User: The target is gluconokinase from a frog or toad (Anura): MIVVVMGVSGSGKTLVGSLLANQMSCTFYDADDYHPLENKRKMSQGIPLNDQDRQPWLCKLHTLITREKTNGQHVVLACSALKKVYRTILATGKNPLIDNACGEEKEDHSSDILFVHLHGSVEIISKRLQERKGHFMPLSLIQSQFDTLEPPTEPEVYITVDIDQDISKILLEILKKIQNKDQSCCI
The starting nanobody is: QVQLVESGGGLVQAGGSLRLSCAASGRTFSLYDMAWFRQAPGKEREFVAAVYINGLTLYADSVKGRFTISRDNAKNTVFLQMNSLKPEDTAVYYCAAARVKGPDYPHGVETYWGQGTQVTVSS

Predicted complex (target, then binder):
């Protein structure tokens, strides 16, 4: 099973994702660790990434989760995945806007993937971001993440979890959804 | 360029009150989100309160209900009213100003810090 923990910066993707992977006894990946060198260079220079920059990165993540699944492993990926097209590339290796987006190693994981959307208000996200080690994040930067966000919708397989609760309750909601999905697949 | 000068710090007994001021000069003050941070000895700088350009305020849990942030755009000043002070509020308090500069989101954040003012709360 593939679990993608998604949401805006400050939603707790890394914490929730790493704790979930520990409870599932599986590997945790942070998507930010897998940027191509060109993207890392742009980010270090303060140059924003566009969707063309993200395409090879998302394809690399798709290959990574495909290999874990081929080995019979569960996997947890932390990735903002704010746009539907990003989630489609992660799940299928296909981009509806580009022919042959991820090449020949793509697989359709739509039946085996769960998107976990960590949802919080602008206020809660702002508070969490301001508590990060003395950095002051302007409101317009926080708001632009919410403006970019395209929440998951059917036919995507997803759960939306409110982050304004104890981490143990967040993990229980996710684990219940995982259990129900497995029962639905195999009775 | 923005310069920030804090004032109003000092020594106060627990349960007392202080009002910090931060005077801003340079660019148009009304374009900046404003905040107070604090740093106790041996600790990292931590968020205290913010007042955004749209008037919204945000507080750290440790100060909510005791501290009030406000801004006066006509005077280019941000204030922190600190009531019911506790010894753990002892720190250097820093004023901060931030905005997104130009179209280079998200990497164009412009941030300025003051030099700080000492607040000491005796038990």
């Amino acid at each position: 099973m593939i679990v993608v923990v998604m949401g805006v910066s400050g939603s707790g993707k890394t914490l929730v994702g790493s704790l979930l992977a520990n409870q599932m006894s599986c590997t945790f990946y942070d998507a930010d660790d897998y940027h191509p060198l060109e993207n890392k260079r742009k980010m270090s220079q303060g140059i924003p990434l566009n969707d063309q920059d993200r395409q090879p990165w998302l394809c690399k993540l798709h290959t990574l989760i495909t290999r874990e699944k081929t080995n019979g492993q569960h996997v947890v990926l932390a990735c903002s995945a704010l746009k539907k097209v990003y989630r489609t590339i992660l799940a299928t290796g296909k981009n509806p806007l580009i022919d042959n987006a991820c090449g020949e190693e793509k697989e359709d994981h739509s039946s085996d993937i769960l998107f976990v959307h960590l949802h919080g208000s602008v206020e809660i996200i702002s508070k969490r971001l301001q508590e990060r080690k003395g950095h002051f994040m302007p409101l317009s930067l926080i708001q632009s993440q919410f403006d970019t966000l395209e929440p998951p919708t059917e036919p995507e397989v997803y759960i939306t979890v409110d982050i304004d609760q104890d981490i143990s309750k967040i993990l229980l909601e996710i684990l219940k959804k995982i259990q129900n999905k497995d029962q639905s697949c195999c009775i | 360029q923005v310069q920030l000068v804090e004032s109003g710090g000092g020594l106060v007994q627990a349960g007392g009150s202080l009002r910090l001021s931060c005077a801003a000069s340079g660019r148009t003050f009304s374009l900046y989100d404003m905040a107070w941070f604090r740093q106790a000895p041996g600790k990292e700088r931590e968020f205290v309160a913010a007042v955004y350009i749209n008037g919204l305020t945000l507080y750290a849990d440790s100060v909510k209900g005791r501290f009030t942030i406000s801004r006066d755009n006509a005077k280019n000043t941000v204030f922190l009213q600190m009531n019911s002070l506790k010894p753990e509020d002892t720190a250097v308090y820093y004023c901060a100003a931030a905005r997104v500069k130009g179209p280079d989101y998200p990497h164009g954040v412009e941030t300025y810090w003051g030099q700080g003012t000492q607040v000491t709360v005796s038990s």
Where do they meet?

Model: The nanobody surrounds target Phe136, in a loop running into a helix bearing Leu139 and Leu141. It also reaches helical Ser126, Lys127 and Gln130, and Gly46 in another loop. Every binding verdict here rests on computed assessments of predicted structures, not measurements. Numbering is sequential along each chain, without an antibody scheme. Substitutions are always in the binder, and the baseline is the best design so far.

User: Rate Asp33 to Tyr, Met34 to Ile, Tyr105 to Gln and His107 to Thr together: helps, hurts, or neutral?

Model: Hurts badly, by prediction. In the baseline, CDR1 Asp33 hydrogen-bonds to the backbone of target Leu139, while CDR3 Tyr105 and His107 meet target Leu141 and Gly46. The mutant has no reliable pose, so the cause is unclear.

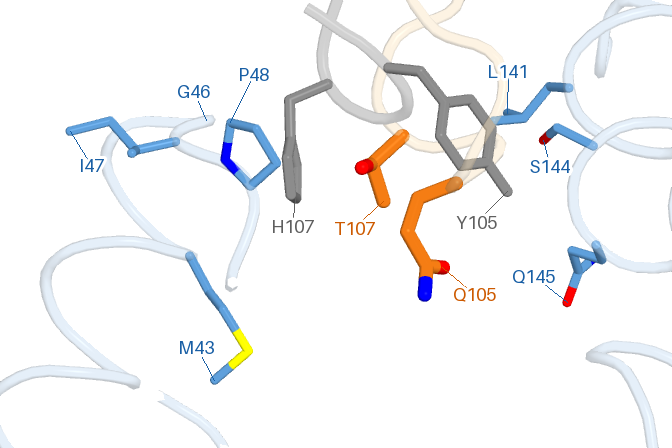
Tyr105 to Gln and His107 to Thr overlaid on the baseline pose near target Gly46 and Leu141, with old side chains gray, new ones orange and target residues blue. Throughout, dashed lines are the polar contacts of just the one model drawn; the text follows the consensus of the predictions, so the two can differ.

User: Would Tyr52 to Ile, Asn54 to Met, Arg99 to Val and Tyr105 to His bind less well than the baseline?

Model: Yes, far less well in the prediction, with no dependable placement. Isoleucine cannot make CDR2 Tyr52's hydrogen bond to target Gln130, but the other substitutions could equally matter.

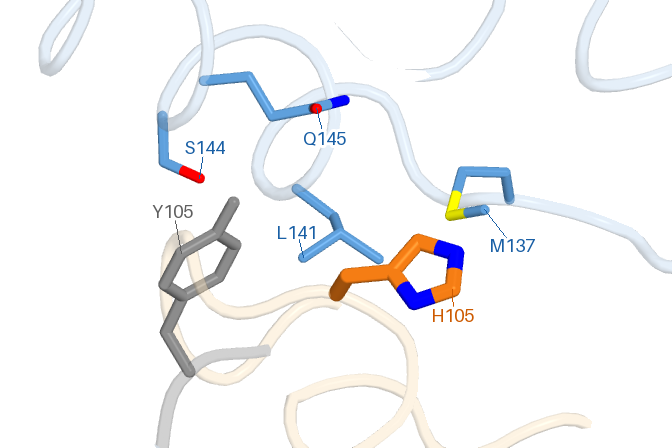
Tyr105 to His overlaid near target Leu141 and Gln145.

User: What is expected of Asn54 to Phe with Tyr105 to Trp?

Model: Likely much impaired. Binder Asn54 only grazes target Leu139, and Tyr105 rests against target Leu141. Larger rings might crowd these leucines, though no credible pose emerges to confirm it.

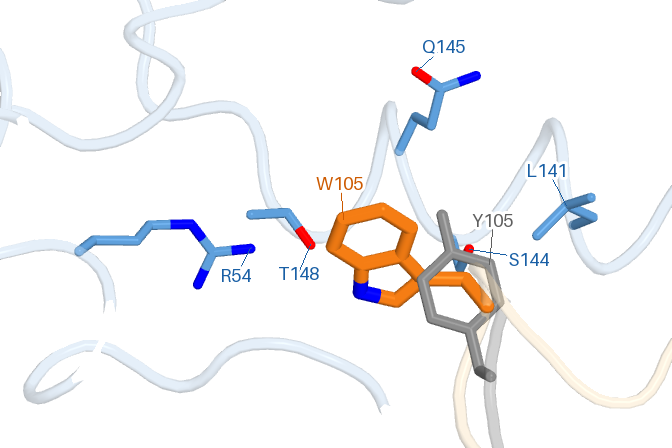
Tyr105 to Trp overlaid near target Leu141 and Gln145.

User: Rate Asp33 to Met, Met34 to Ile, Ala35 to Tyr and Ala97 to Met.

Model: Predicted to hurt greatly, leaving the placement uncertain. All these positions border target Phe136, and tyrosine may fill space that little Ala35 leaves for its ring.

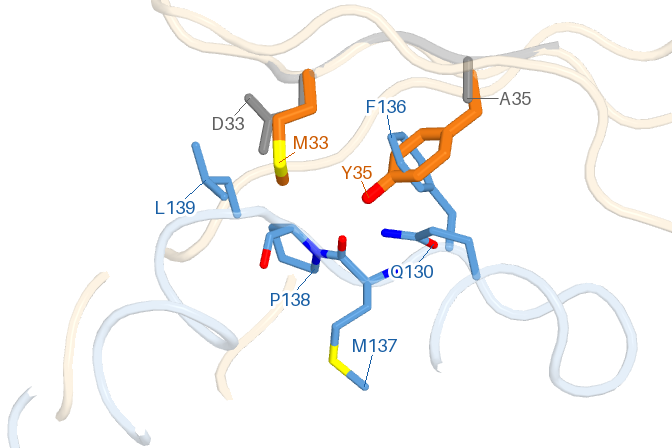
Asp33 to Met and Ala35 to Tyr overlaid near target Phe136 and Leu139.

User: Would Asp33 to Ser with Ala50 to Thr bind less well?

Model: Yes, the modelled loss is large, with no trustworthy pose. Both original residues touch target Phe136. Serine may be too short for Asp33's backbone hydrogen bond, or branched threonine may crowd the ring.

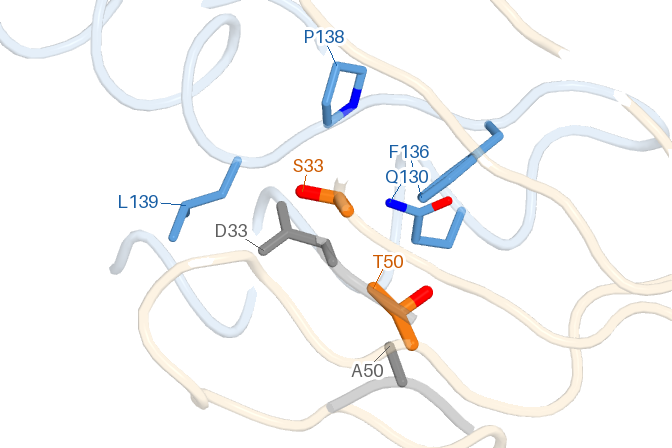
Asp33 to Ser and Ala50 to Thr beside target Phe136 and Leu139.

User: Give the expected outcome of Leu58 to Gln, Tyr59 to Gln, Ala96 to Phe and Arg99 to Trp.

Model: Likely far weaker, without a settled pose. CDR2 Leu58 lies against target Ser126 and Lys127, where glutamine offers less nonpolar surface. CDR3 also gains bulk near target Phe136 and Pro138.

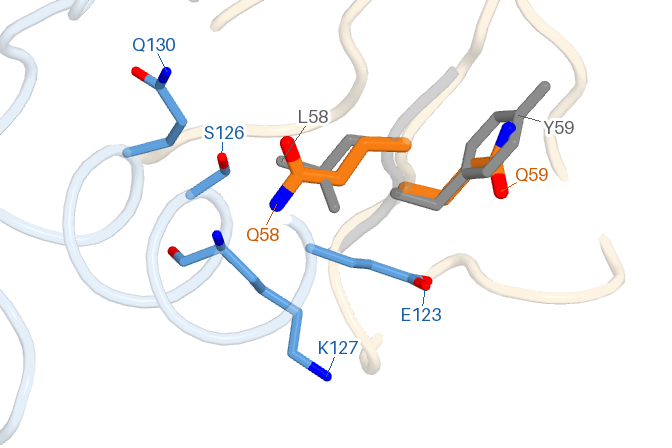
Leu58 to Gln and Tyr59 to Gln overlaid near target Ser126 and Lys127.

User: Do Tyr52 to Trp, Ala98 to Gly, Tyr105 to Arg and Val109 to Met help or hurt?

Model: They hurt severely in the model, which cannot place the mutant reliably. Binder Ala98 and Val109 flank target Pro138, so shrinking one and lengthening the other may spoil that fit.

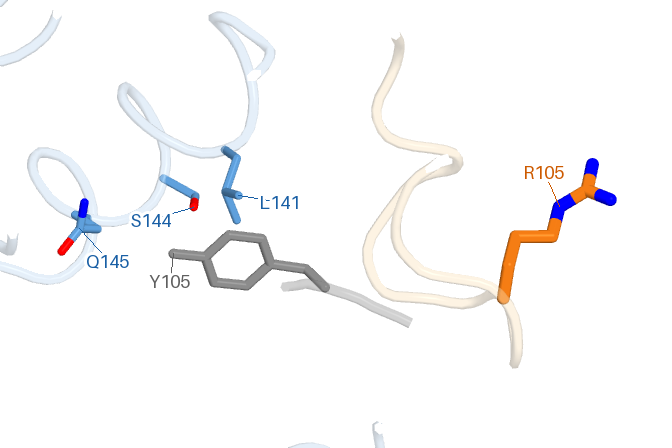
Tyr105 to Arg overlaid near target Leu141 and Gln145.

User: Would Asn54 to Phe, Ala98 to Tyr, Arg99 to Met and His107 to Asn bind less well?

Model: Yes, predicted binding falls sharply and the pose is unresolved. Binder Ala98 already touches target Phe136 and Pro138, perhaps leaving no room for tyrosine.

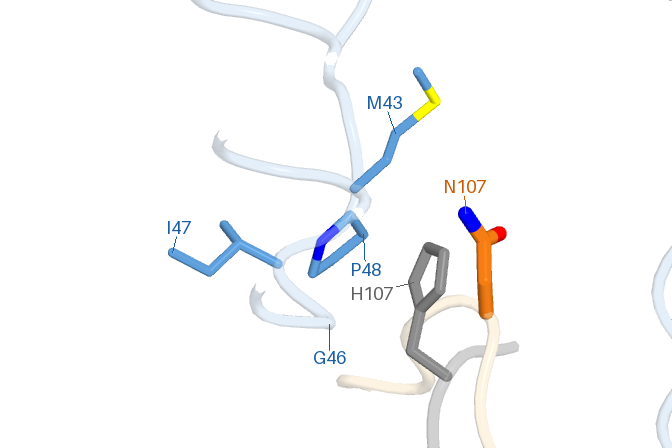
His107 to Asn beside target Gly46 and Pro48.

User: What is the expected outcome of His107 to Gly with Thr111 to Glu?

Model: Likely improved, and this becomes the baseline. In CDR3, Thr111 merely brushes target Phe136, whereas Glu111 hydrogen-bonds to that residue's backbone and to target His135. Its longer reach and carboxylate plausibly explain the gain, although neither substitution is isolated.

Gly107 gives up contact with target Gly46 and just skims target Ile47. Binder Ala96 now meets target Phe136, while framework Phe37 leaves target His135.

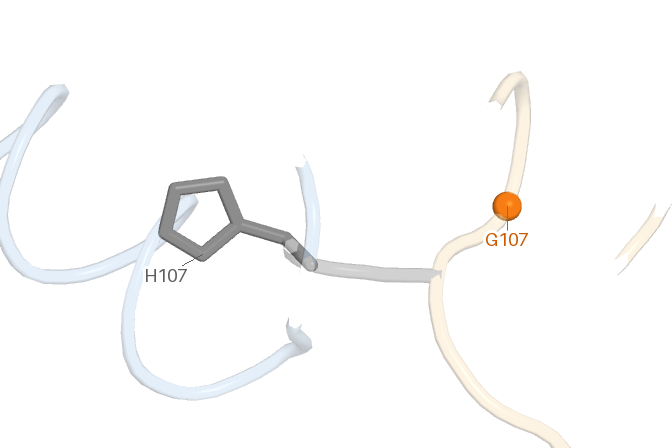
His107 to Gly, with the old binder overlaid on the new pose and no target residue close enough to draw.

User: Rate Asp33 to Val with Pro106 to Val.

Model: Hurts heavily, as predicted binding goes, with no firm pose. Valine's side chain cannot hydrogen-bond to target Leu139, and replacing Pro106, near target Ile47, may loosen CDR3.

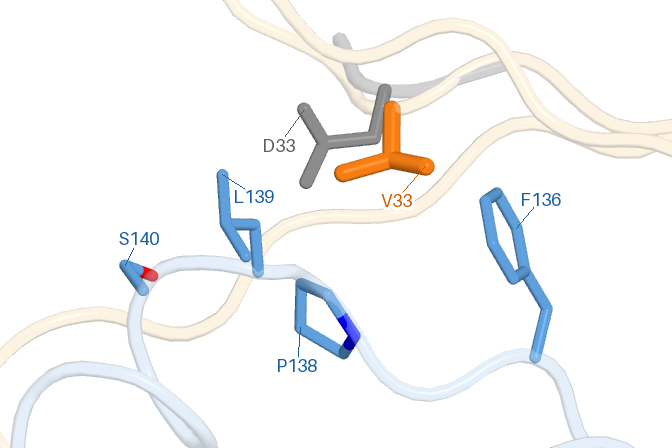
Asp33 to Val overlaid near target Phe136 and Leu139.

User: Would Asp33 to Tyr with Asn54 to Asp bind less well?

Model: Yes, much less well by prediction, and the placement is unreliable. Both positions neighbor target Leu139. Tyrosine probably cannot reproduce aspartate's short reach to that backbone, and Asp54 brings charge near the leucine.

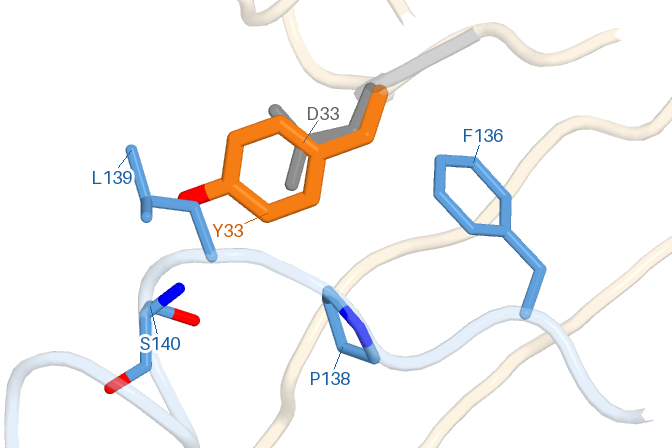
Asp33 to Tyr overlaid near target Phe136 and Leu139.

User: Give the expected outcome of Tyr52 to Phe with Thr57 to Ile.

Model: Likely improved, so both enter the baseline. By this stage Tyr52 lacks its bond to target Gln130, and Phe52 keeps the same contacts with target Phe136 and Leu139. Shedding a hydroxyl may suit those nonpolar neighbors.

Position 57 makes no lasting contact either way. Nearby, binder Asn54 settles against target Leu139, and Leu58 reaches target Glu123.

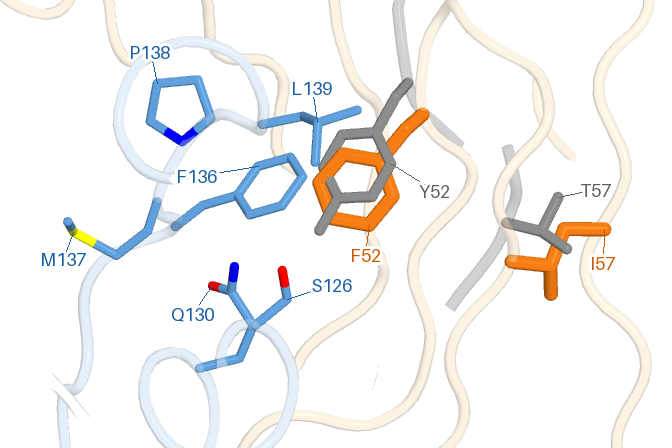
Tyr52 to Phe and Thr57 to Ile near target Phe136 and Leu139.

User: Rate Ala96 to Phe with Val100 to Asn.

Model: Predicted to hurt a great deal. Phe96 still touches target Phe136, while Asn100 keeps target Leu141 but loses target Ser140. Binder Arg45 loses its hydrogen bond to the backbone of target Gly134, Ala98 leaves target Pro138, and Leu58 leaves target Glu123. Such scattered losses suggest the whole binder shifts.

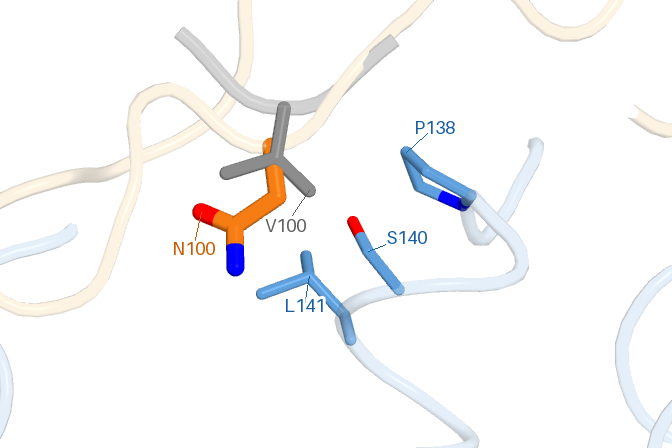
Val100 to Asn beside target Ser140 and Leu141.

User: Would Ala35 to Asp, Ala50 to Leu, Asn54 to Tyr and Val100 to Leu bind less well?

Model: Yes, far less well in the model, with no convincing pose. Both alanines line the space for target Phe136, which probably tolerates charge and bulk poorly.

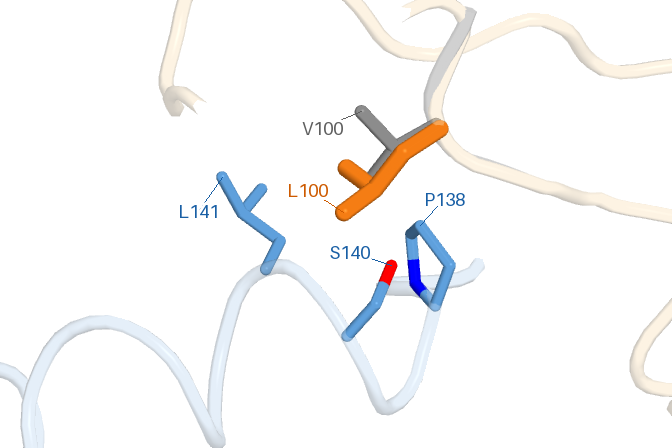
Val100 to Leu overlaid near target Ser140 and Leu141.

User: What is expected of Asp33 to Leu, Ala35 to Asp, Leu56 to Phe and Gly107 to Asn?

Model: Likely severely impaired, with the pose undetermined. Leucine cannot supply Asp33's hydrogen bond, and Asp35 would put charge against target Phe136.

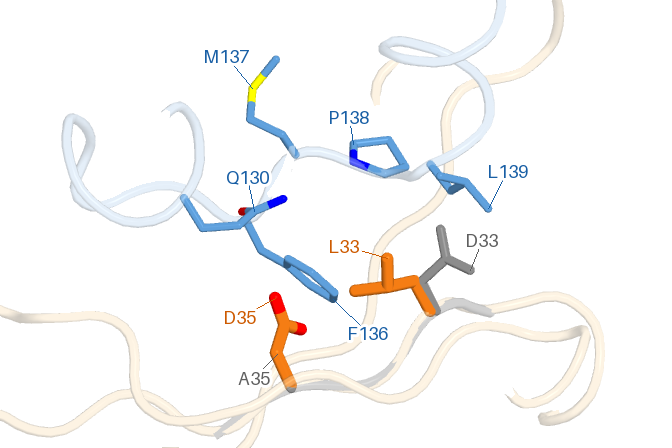
Asp33 to Leu and Ala35 to Asp overlaid near target Phe136 and Leu139.

User: Rate Asp33 to Asn with Leu58 to Val.

Model: Hurts greatly in the prediction, and no secure pose appears. Asparagine lacks aspartate's charge, possibly weakening the bond to target Leu139. Valine may fall short of Leu58's span across target Glu123, Ser126 and Lys127.

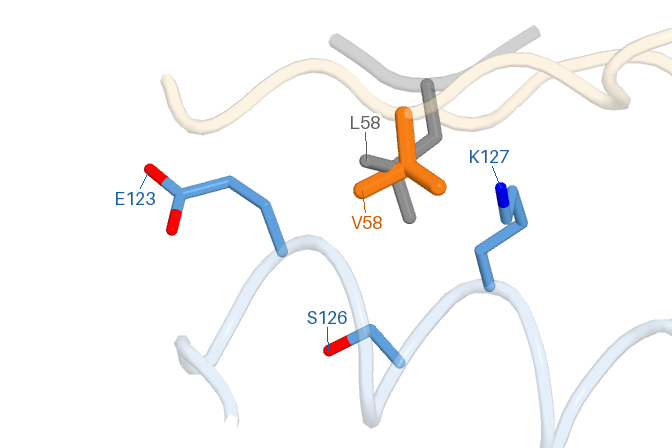
Leu58 to Val beside target Glu123, Ser126 and Lys127.

User: Would Thr28 to Ser, Ile53 to Val, Asp104 to Ser and Gly108 to Val bind less well?

Model: No, this mutant is predicted to bind better and becomes the baseline. None of the original residues touches the target consistently, and afterwards only Val108 skims target Gln45 and Gly46. The contacts do not explain the gain.

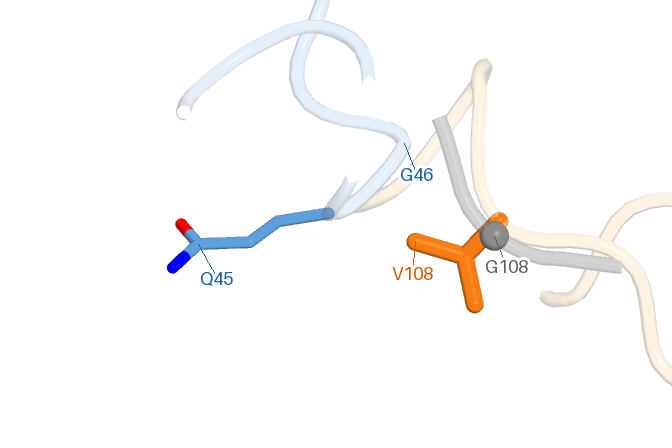
Gly108 to Val beside target Gln45 and Gly46.

User: Give the expected outcome of Phe52 to Gly, Asn54 to Thr, Leu58 to Phe and Ala98 to Ser.

Model: Likely much impaired. Gly52 loses target Phe136 and, along with Thr54, has little or no contact with target Leu139. Phe58 keeps its helix contacts, but binder Leu56 leaves target Glu123.

Ser98 and Asp33 gain backbone hydrogen bonds to target Phe136 and Ser140, respectively. These apparently cannot offset the losses, of which the ring at 52 is the likeliest to matter.

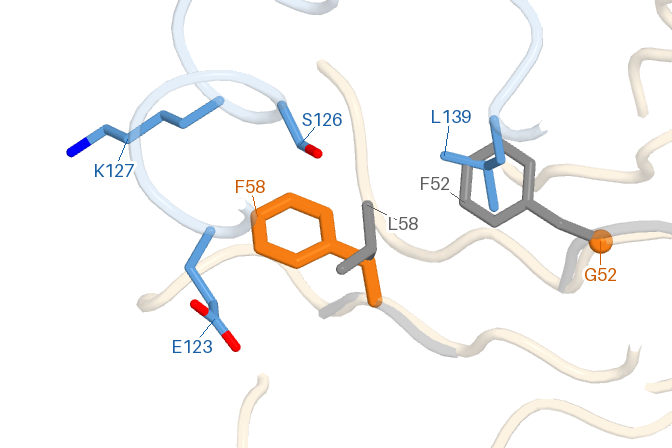
Leu58 to Phe and Phe52 to Gly near target Lys127 and Leu139, with the old binder overlaid on the new pose.

User: Which design is best overall?

Model: The one carrying Ser28, Phe52, Val53, Ile57, Ser104, Gly107, Val108 and Glu111: QVQLVESGGGLVQAGGSLRLSCAASGRSFSLYDMAWFRQAPGKEREFVAAVFVNGLILYADSVKGRFTISRDNAKNTVFLQMNSLKPEDTAVYYCAAARVKGPSYPGVVEEYWGQGTQVTVSS
It is predicted to bind far better than the start, with moderate confidence in its interface.

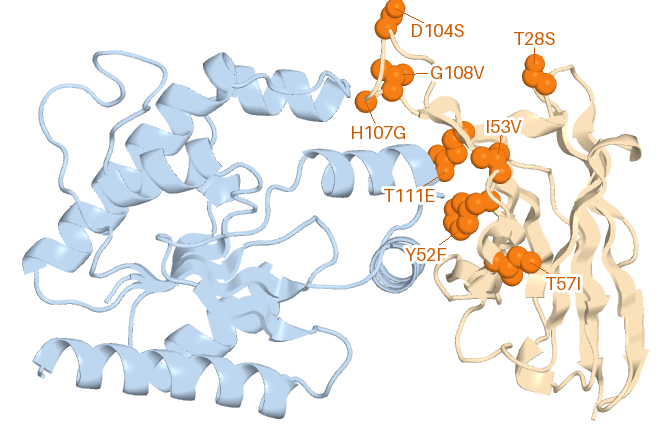
The final complex, with the target pale blue, the binder pale orange and side chains that differ from the start as orange spheres.

User: What does this target want from a binder?

Model: The predictions favor a snug pocket for target Phe136, with small alanines at binder positions 35, 50, 96 and 98 and aromatic rings at 37 and 52. Around it, they favor Asp33 bonding to the backbone of target Leu139, and Glu111 to target His135 and the Phe136 backbone.

Further out, binder Val100 and Val109 give nonpolar cover to target Leu141 and Pro138. Binder Leu58 lies along the helix, where Asp61 forms a salt bridge with target Lys127.

The predictions disfavor bulk or charge at the pocket's alanines, removing the ring at 52, and replacing Asp33 or Tyr105. Every mutant combines substitutions, so these preferences are inferences rather than isolated effects.